The target was ADP-ribose pyrophosphatase from Actinomycetes.

Target sequence: MATPDFVLELRRHVGHAPLWMPGTTAVVLRRAEGSPAPGWSSARVDPREVEVLCVRRADNGAWTPVTGIVDPGEEPAVAAAREVLEETTVVARPTRLLSVEVVGPVTYVNGDVTTYLDVAFACEWAEGRPEPADGENTEARFVRADRLPPMNTRFTRTIARALSGEPSAVFLTEPV

Starting minibinder sequence: MEPSYKGGYISVEEAYELIREPKELDRLEAALESQKDNGNDYLWDKDGEPVSVDELLEMVDEAR

The two are predicted to dock like this:
Amino acid sequence: MATPDFVLELRRHVGHAPLWMPGTTAVVLRRAEGSPAPGWSSARVDPREVEVLCVRRADNGAWTPVTGIVDPGEEPAVAAAREVLEETTVVARPTRLLSVEVVGPVTYVNGDVTTYLDVAFACEWAEGRPEPADGENTEARFVRADRLPPMNTRFTRTIARALSGEPSAVFLTEPV
Amino acid sequence: MEPSYKGGYISVEEAYELIREPKELDRLEAALESQKDNGNDYLWDKDGEPVSVDELLEMVDEAR
């Protein structure tokens, strides 16, 4: 279930023409085992004291936080929690908006071009053990934030924003 | 080939397959350059080893 049905339907009508759609990124955080009792604050979080939910994509082997496409009529935070549950069996609660940013345009090998409006959230782990659940990933696990696997810099920036405790979401005011 | 809309783009294995197809080289180049434009300097193979997008682009050029 990699591409949502509504996207496939759009492509039947527009072919490879550029599409623009909302996406979401979920940075799911949990206290590392042996860390002090929750004193989770808006100040800097010591990356040795927290873990980040990471998935390894089945299609290209890359490590990422959970990402996904927001369905028509769906709130981005609802989509973030839904994607975490569907992909990893983890229940997470979005707690802070991290950023609103443009991603793309992405040109796919089949000629499709898509640009995303990405809405990123910090999320608290509520329950569940991570496991790859819907075939989109081969691994799903909490990783200490000071030992993250290599990732695209967009994701390491987004994770850093979650760890900073900064309450204001990031948005860009200059053209790229 | 079904596109991924979750932020993944093209696998290393897929890139190697397309390099052997002369009619696919322009599309492969566009997809690889899009990876770089979106901040992906590496793709990962099925064993988790990184492969440079620049090296893949050189292979596309050599295949022409």

All structures and outcomes here were computed predictions, and none was measured at the bench.

The double swap I10V and L18V was likely a setback for predicted binding relative to the starting design, which served as the first reference. Binder I10, in a loop, and L18, in the first helix, had both rested against target V109. With valines there, the binder could not be placed with confidence. The shorter side chains may have fallen short of V109, though neither swap could be blamed alone. Both were dropped.

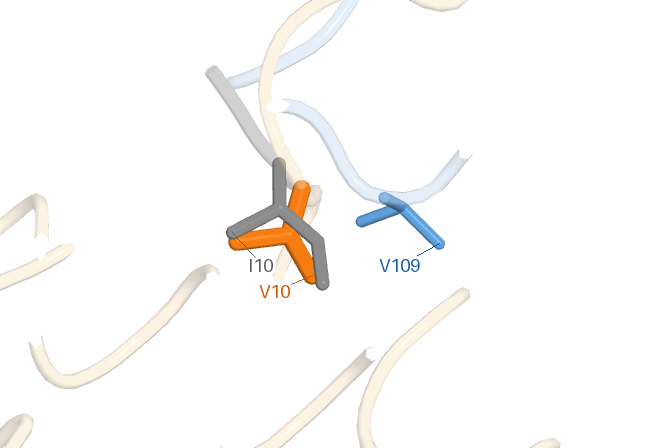
I10V beside target V109, with the old side chain in gray, the new one in orange and the target in blue. Throughout, dashed lines are the polar contacts of just the one model drawn; a bond that most other predictions lack is treated as absent in the text.

For mutant S34H, predicted affinity was flagged as sharply down. Binder S34, in the second helix, had lain against target T107 and hydrogen-bonded to the backbone of target P105 and T107. The mutant had no reliable pose, perhaps because an imidazole ring could not fit where a small hydroxyl had approached the main chain. Serine stayed.

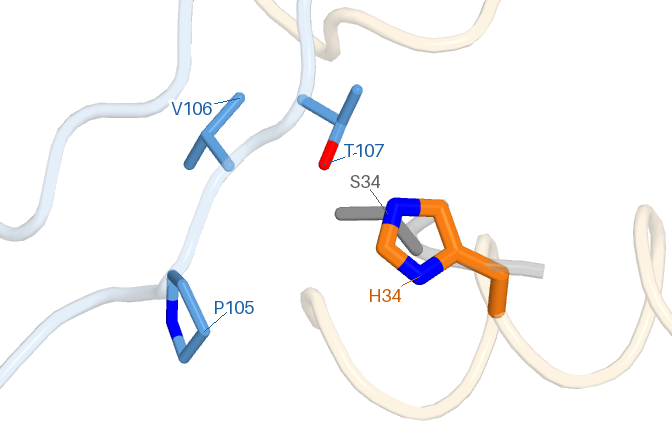
S34H with target P105, V106 and T107.

The predicted outcome of L18E was a loss of binding. The swap replaced the first-helix leucine that had touched target V109, and the binder's placement became uncertain. A carboxylate is costly to pull out of water and set against a valine, so the position probably needed a hydrophobic side chain. The reference kept L18.

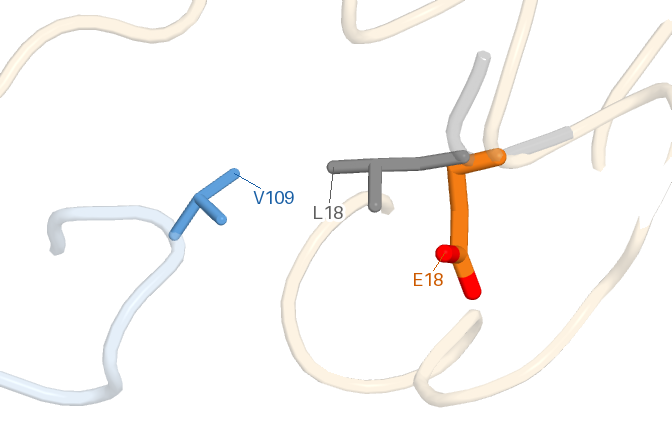
L18E laid onto the reference pose, next to target V109.

It seemed that K6L, when placed in the reference, was inconsequential for predicted binding. Binder K6, in the N-terminal loop, had only grazed target R57, T67 and G68. Leucine settled against target G23 and Y116, and its backbone hydrogen-bonded to target R57, T67 and Y116. The contacts did not explain why this closer fit brought no gain, and the swap was not kept.

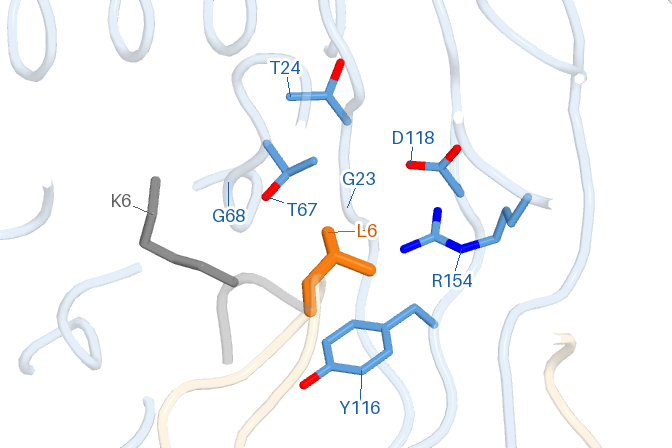
K6L among target G23, T67, G68 and Y116.

What S4P and Y5E did together was boost predicted binding. In the binder's N-terminal loop, S4 had only brushed target R57, whereas proline lay against target Y108. Binder Y5 had packed against target V7 and Y108 and hydrogen-bonded to target R11 and D112; glutamate gave these up for a contact with target T3. Further along, binder Y9 gained a hydrogen bond from its backbone to target D59 and a contact with target N60. Proline may have stiffened the loop in a useful shape, but the effects of the swaps could not be separated. The double mutant became the reference.

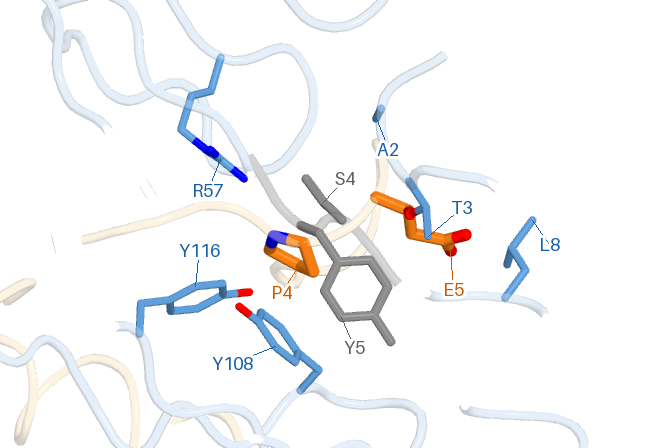
S4P and Y5E near target T3, R57 and Y108, with the old binder laid onto the new pose.

E2S was likely a wash for predicted binding. In the new reference, binder E2, near the tip of the chain, had no stable partner, and serine only skimmed target Y108. Binder P4 picked up a contact with target Y116, to no evident benefit. Position 2 appeared to contribute little, and the reference was left alone.

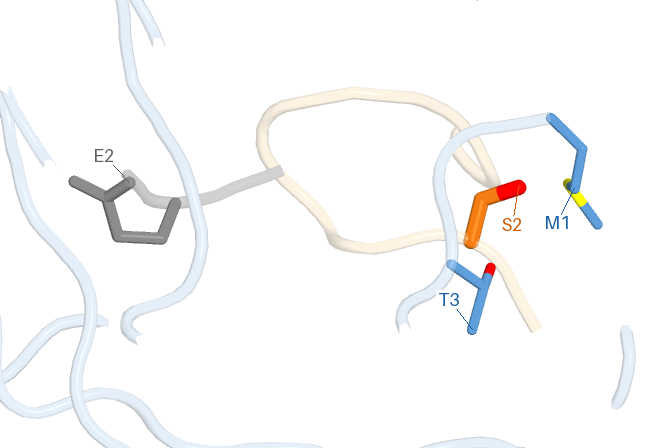
E2S near target M1 and T3, with the old binder laid onto the new pose.

Mutant W44L was flagged for a large drop in predicted affinity. Binder W44, on the first strand, had covered target G61, A62 and P150 and shared a main-chain hydrogen bond with target N60. Leucine gave no dependable complex. Hydrophobicity alone was apparently insufficient, as this patch of small residues and proline may have needed the broad, flat indole. Tryptophan was retained.

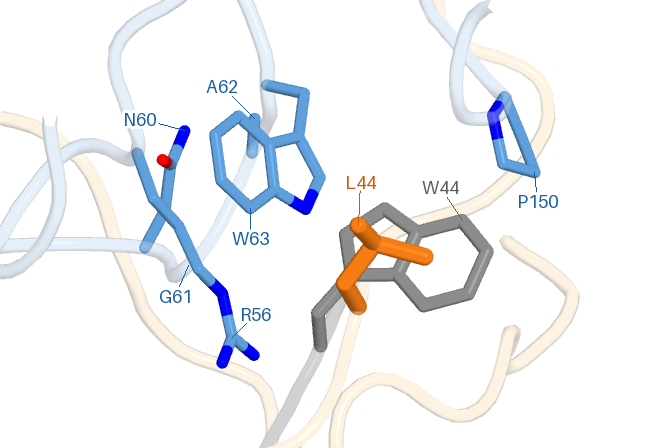
W44L with target N60, G61, A62 and P150.

The outcome of P4F was a loss of computed binding. The binder's loop proline had leaned on target Y108, and with phenylalanine the prediction did not settle on a trustworthy arrangement. Although an aromatic ring can stack on tyrosine, this swap added bulk and removed proline's restraint on the backbone, either of which could have hurt. Proline stayed.

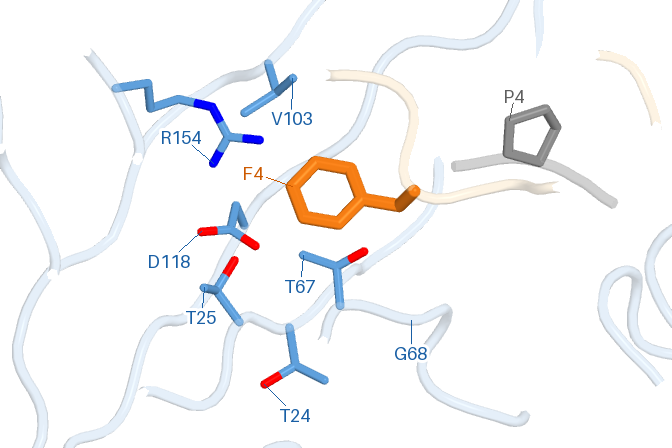
P4F laid onto the reference pose, with target T24, T67, V103, D118 and R154.

Placed in the reference, K46Y seemed strongly unfavorable to predicted binding. Binder K46, in the loop after the first strand, had made only glancing contact with target R56, yet the mutant could not be positioned reliably. So faint a contact did not account for so large a loss. The swap was discarded.

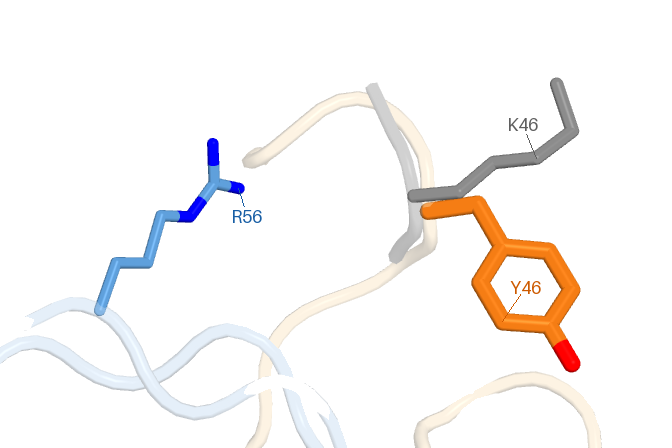
K46Y beside target R56.

What G48Y did, basically, was cut predicted binding severely. Binder G48, on the second strand, had scarcely reached target R56, and tyrosine left the pose in doubt. Glycine allows tight spaces and backbone angles that other residues resist, so the ring may have crowded the target or strained the binder's own fold. Glycine was kept.

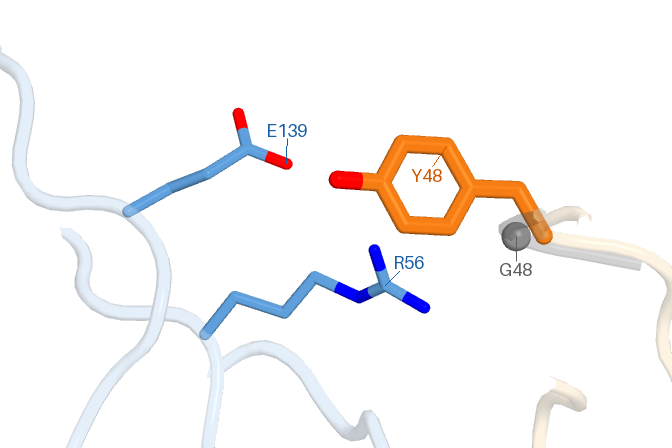
G48Y laid onto the reference pose, near target R56 and E139.

K6Y was likely an improvement in predicted binding. In this reference, the loop lysine had only brushed target T3 and E136. Tyrosine nestled among target G23, T67, G68, I69, V103, Y116 and D118, hydrogen-bonded to target D118 and R154, and reached target R57 through a backbone hydrogen bond. A ring tipped with a hydroxyl plausibly suited a pocket with both nonpolar and charged parts, whereas the earlier leucine side chain could offer only packing.

The pose also shifted. Binder P3 met target R11, binder P4 met target D112, and the backbone of binder G7 hydrogen-bonded to target R57, while binder Y9 let go of target R57 and D59. This mutant became the reference.

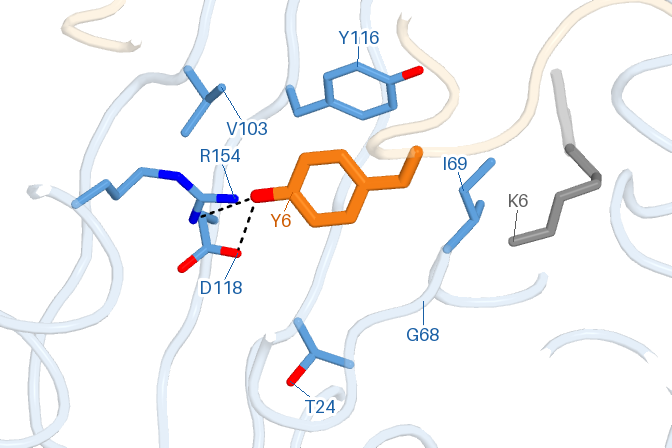
K6Y among target I69, V103, Y116, D118 and R154, with the old binder laid onto the new pose.

For mutant E2D, predicted affinity read essentially flat. In the shifted pose, binder E2 had lain against target L8, while the shorter aspartate held no lasting contact. As with serine, the change hardly mattered, which again suggested a peripheral position. Glutamate remained in the reference.

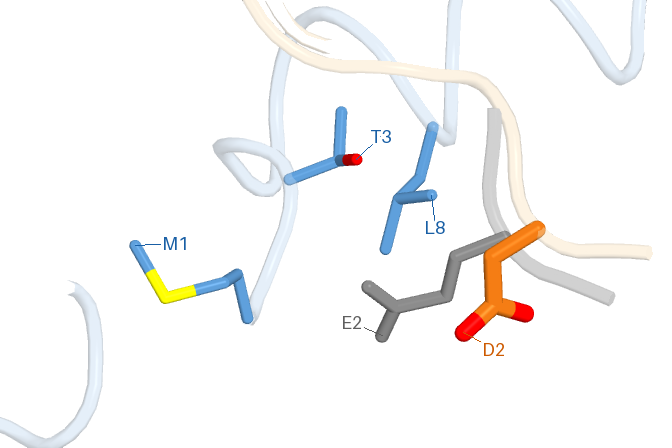
E2D near target M1, T3 and L8.

The predicted outcome of G39D was a gain in binding. Binder G39, in the loop after the second helix, had hardly touched target T153. Aspartate made a main-chain hydrogen bond with that residue, packed against target R154 and formed a salt bridge with target R157. Nearby, binder N38 gained a contact with target V103, and the backbone of binder D41 hydrogen-bonded to target N152. The negative charge probably complemented the arginines of this target helix and drew the loop closer. The swap was carried forward.

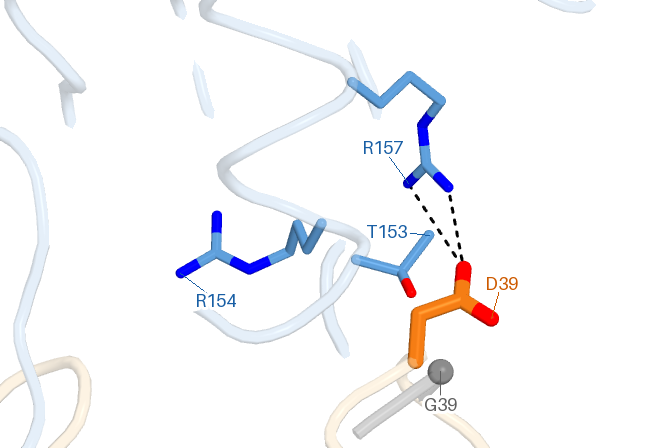
G39D with target T153, R154 and R157.

It seemed that P3V, added to the reference, was favorable to predicted binding. Binder P3, in the N-terminal loop, had touched target L8 and R11, with a hydrogen bond from its backbone to target T3. Valine preserved all of this and also packed against T3. Elsewhere, binder D39 gained a main-chain hydrogen bond with target R154. The branched side chain may have fitted more snugly beside the target's N-terminal helix. The mutant took over as the reference.

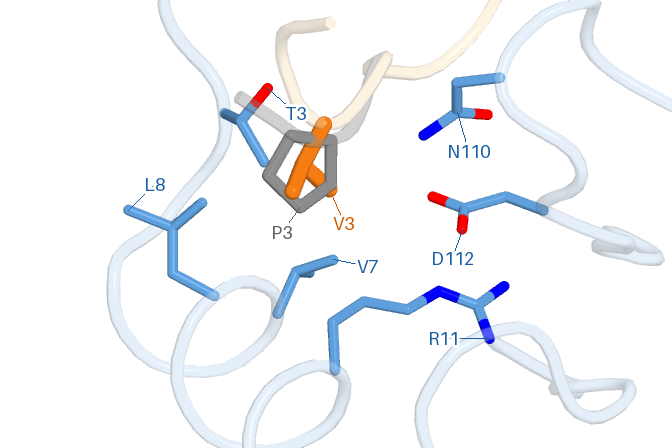
P3V with target T3, L8 and R11.

What Y6D did was greatly reduce predicted binding. Aspartate lost the loop tyrosine's packing in the pocket and its hydrogen bonds to target R57, D118 and R154, and merely grazed target R154 and F155. The pose moved, separating binder M1 and P4 from target N110, and binder V3 from target L8. Aspartate was probably too short for the pocket, and target D118 may have repelled it. Tyrosine stayed.

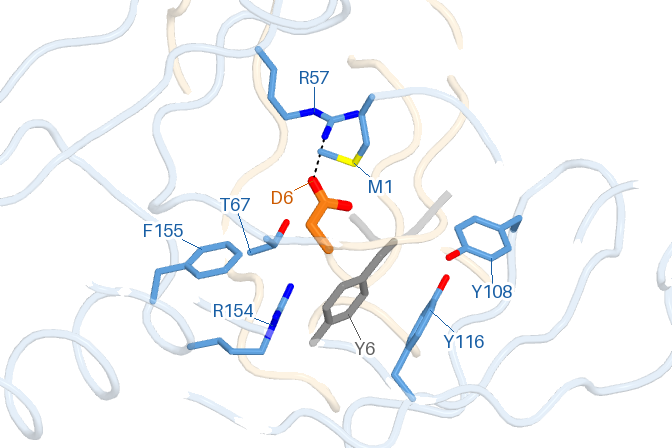
Y6D among target R57, T67, Y116, R154 and F155.

Y6Q was likely a major setback for predicted binding. Where tyrosine had filled the pocket, glutamine made only light contact with target A2, T3, R57, I69 and Y116. Binder M1 and P4 again left target N110, and the backbone of binder G7 lost its hydrogen bond to target N60. Since a neutral polar residue also fared badly, the missing ring and hydroxyl looked a better explanation than charge alone. The reference was unchanged.

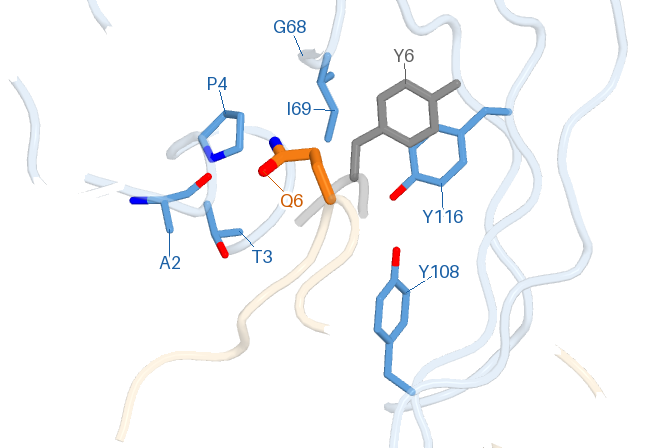
Y6Q among target A2, T3, I69 and Y116.

For the double mutant D39Y and W44K, predicted affinity was flagged as far down, and no credible pose emerged. The loop swap removed the carboxylate that had paired with target R157. The strand swap put a flexible, charged chain where the indole had covered target G61, A62, P150 and M151. Given the W44L result, losing tryptophan might have been enough, so the effect of D39Y itself remained unknown. Neither swap was kept.

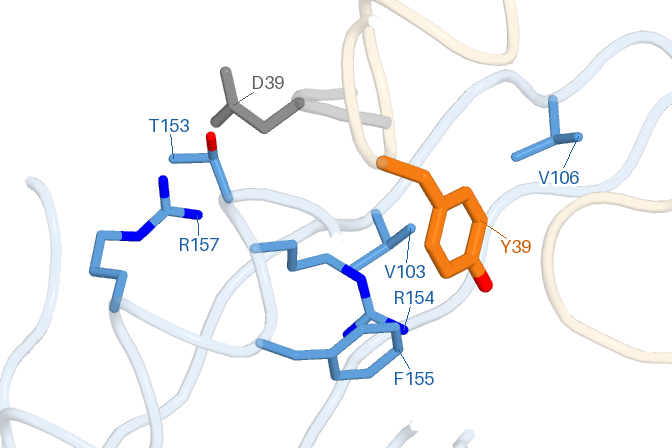
D39Y laid onto the reference pose, near target T153, R154 and R157.

The outcome of V3A was a loss of modelled binding. Alanine kept the loop's backbone hydrogen bond to target T3 and the contact with target R11, but no longer packed against target T3 or L8. Binder Y9 gained a contact with target Y108, while binder D39 lost its main-chain hydrogen bonds with target T153 and R154. A methyl group was presumably too small to seat this end of the binder, and valine was retained.

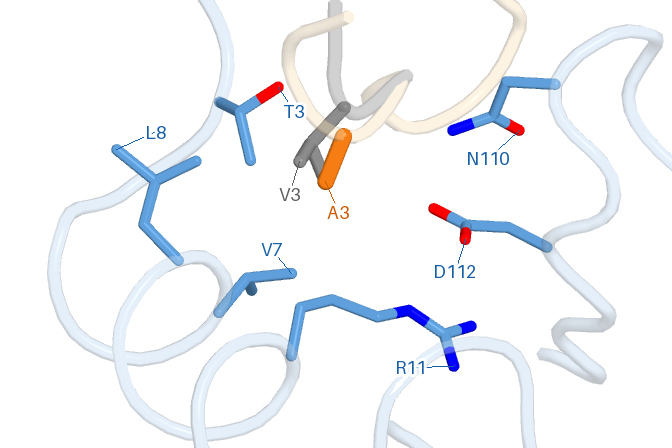
V3A with target T3, L8 and R11.

The best design overall was the reference reached with P3V, which also carried S4P, Y5E, K6Y and G39D. It was predicted to bind far better than the starting design, and its interface was modelled with confidence.

Final minibinder sequence: MEVPEYGGYISVEEAYELIREPKELDRLEAALESQKDNDNDYLWDKDGEPVSVDELLEMVDEAR

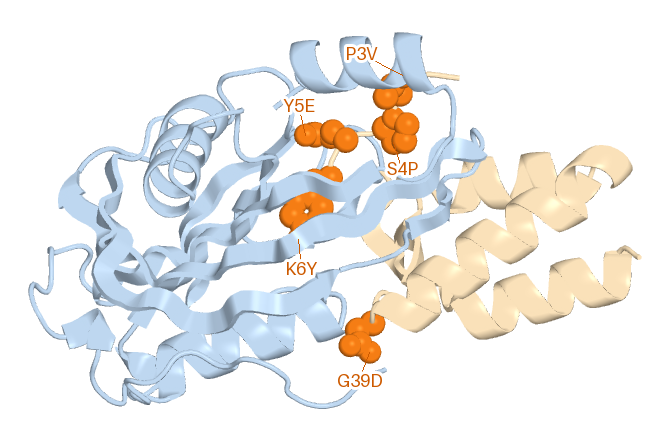
The whole final complex, with the target in pale blue, the binder in pale orange and the side chains that differ from the start as orange spheres.

The predictions favored a binder anchored by aromatic residues. Tyrosine at position 6 filled the pocket around target I69, V103 and Y116 and hydrogen-bonded to target D118 and R154, while tryptophan at 44 covered target G61, A62, P150 and M151. They also favored valine at binder position 3 against target T3, L8 and R11, proline at 4 against target Y108, and aspartate at 39 opposite target R157. A small serine suited binder position 34, next to the target backbone at T107, and the hydrophobic binder residues I10 and L18 suited target V109. Binder position 2 tolerated both replacements tried. Binder E5 was never tested alone and sat near the like charge of target E136, so its own value stayed uncertain.

The predictions argued against short or flexible polar replacements for binder Y6, giving up the indole at 44, trimming position 3 to alanine, shortening 10 and 18 together, putting a negative charge at 18, and introducing bulky rings at 4, 34, 46 or 48.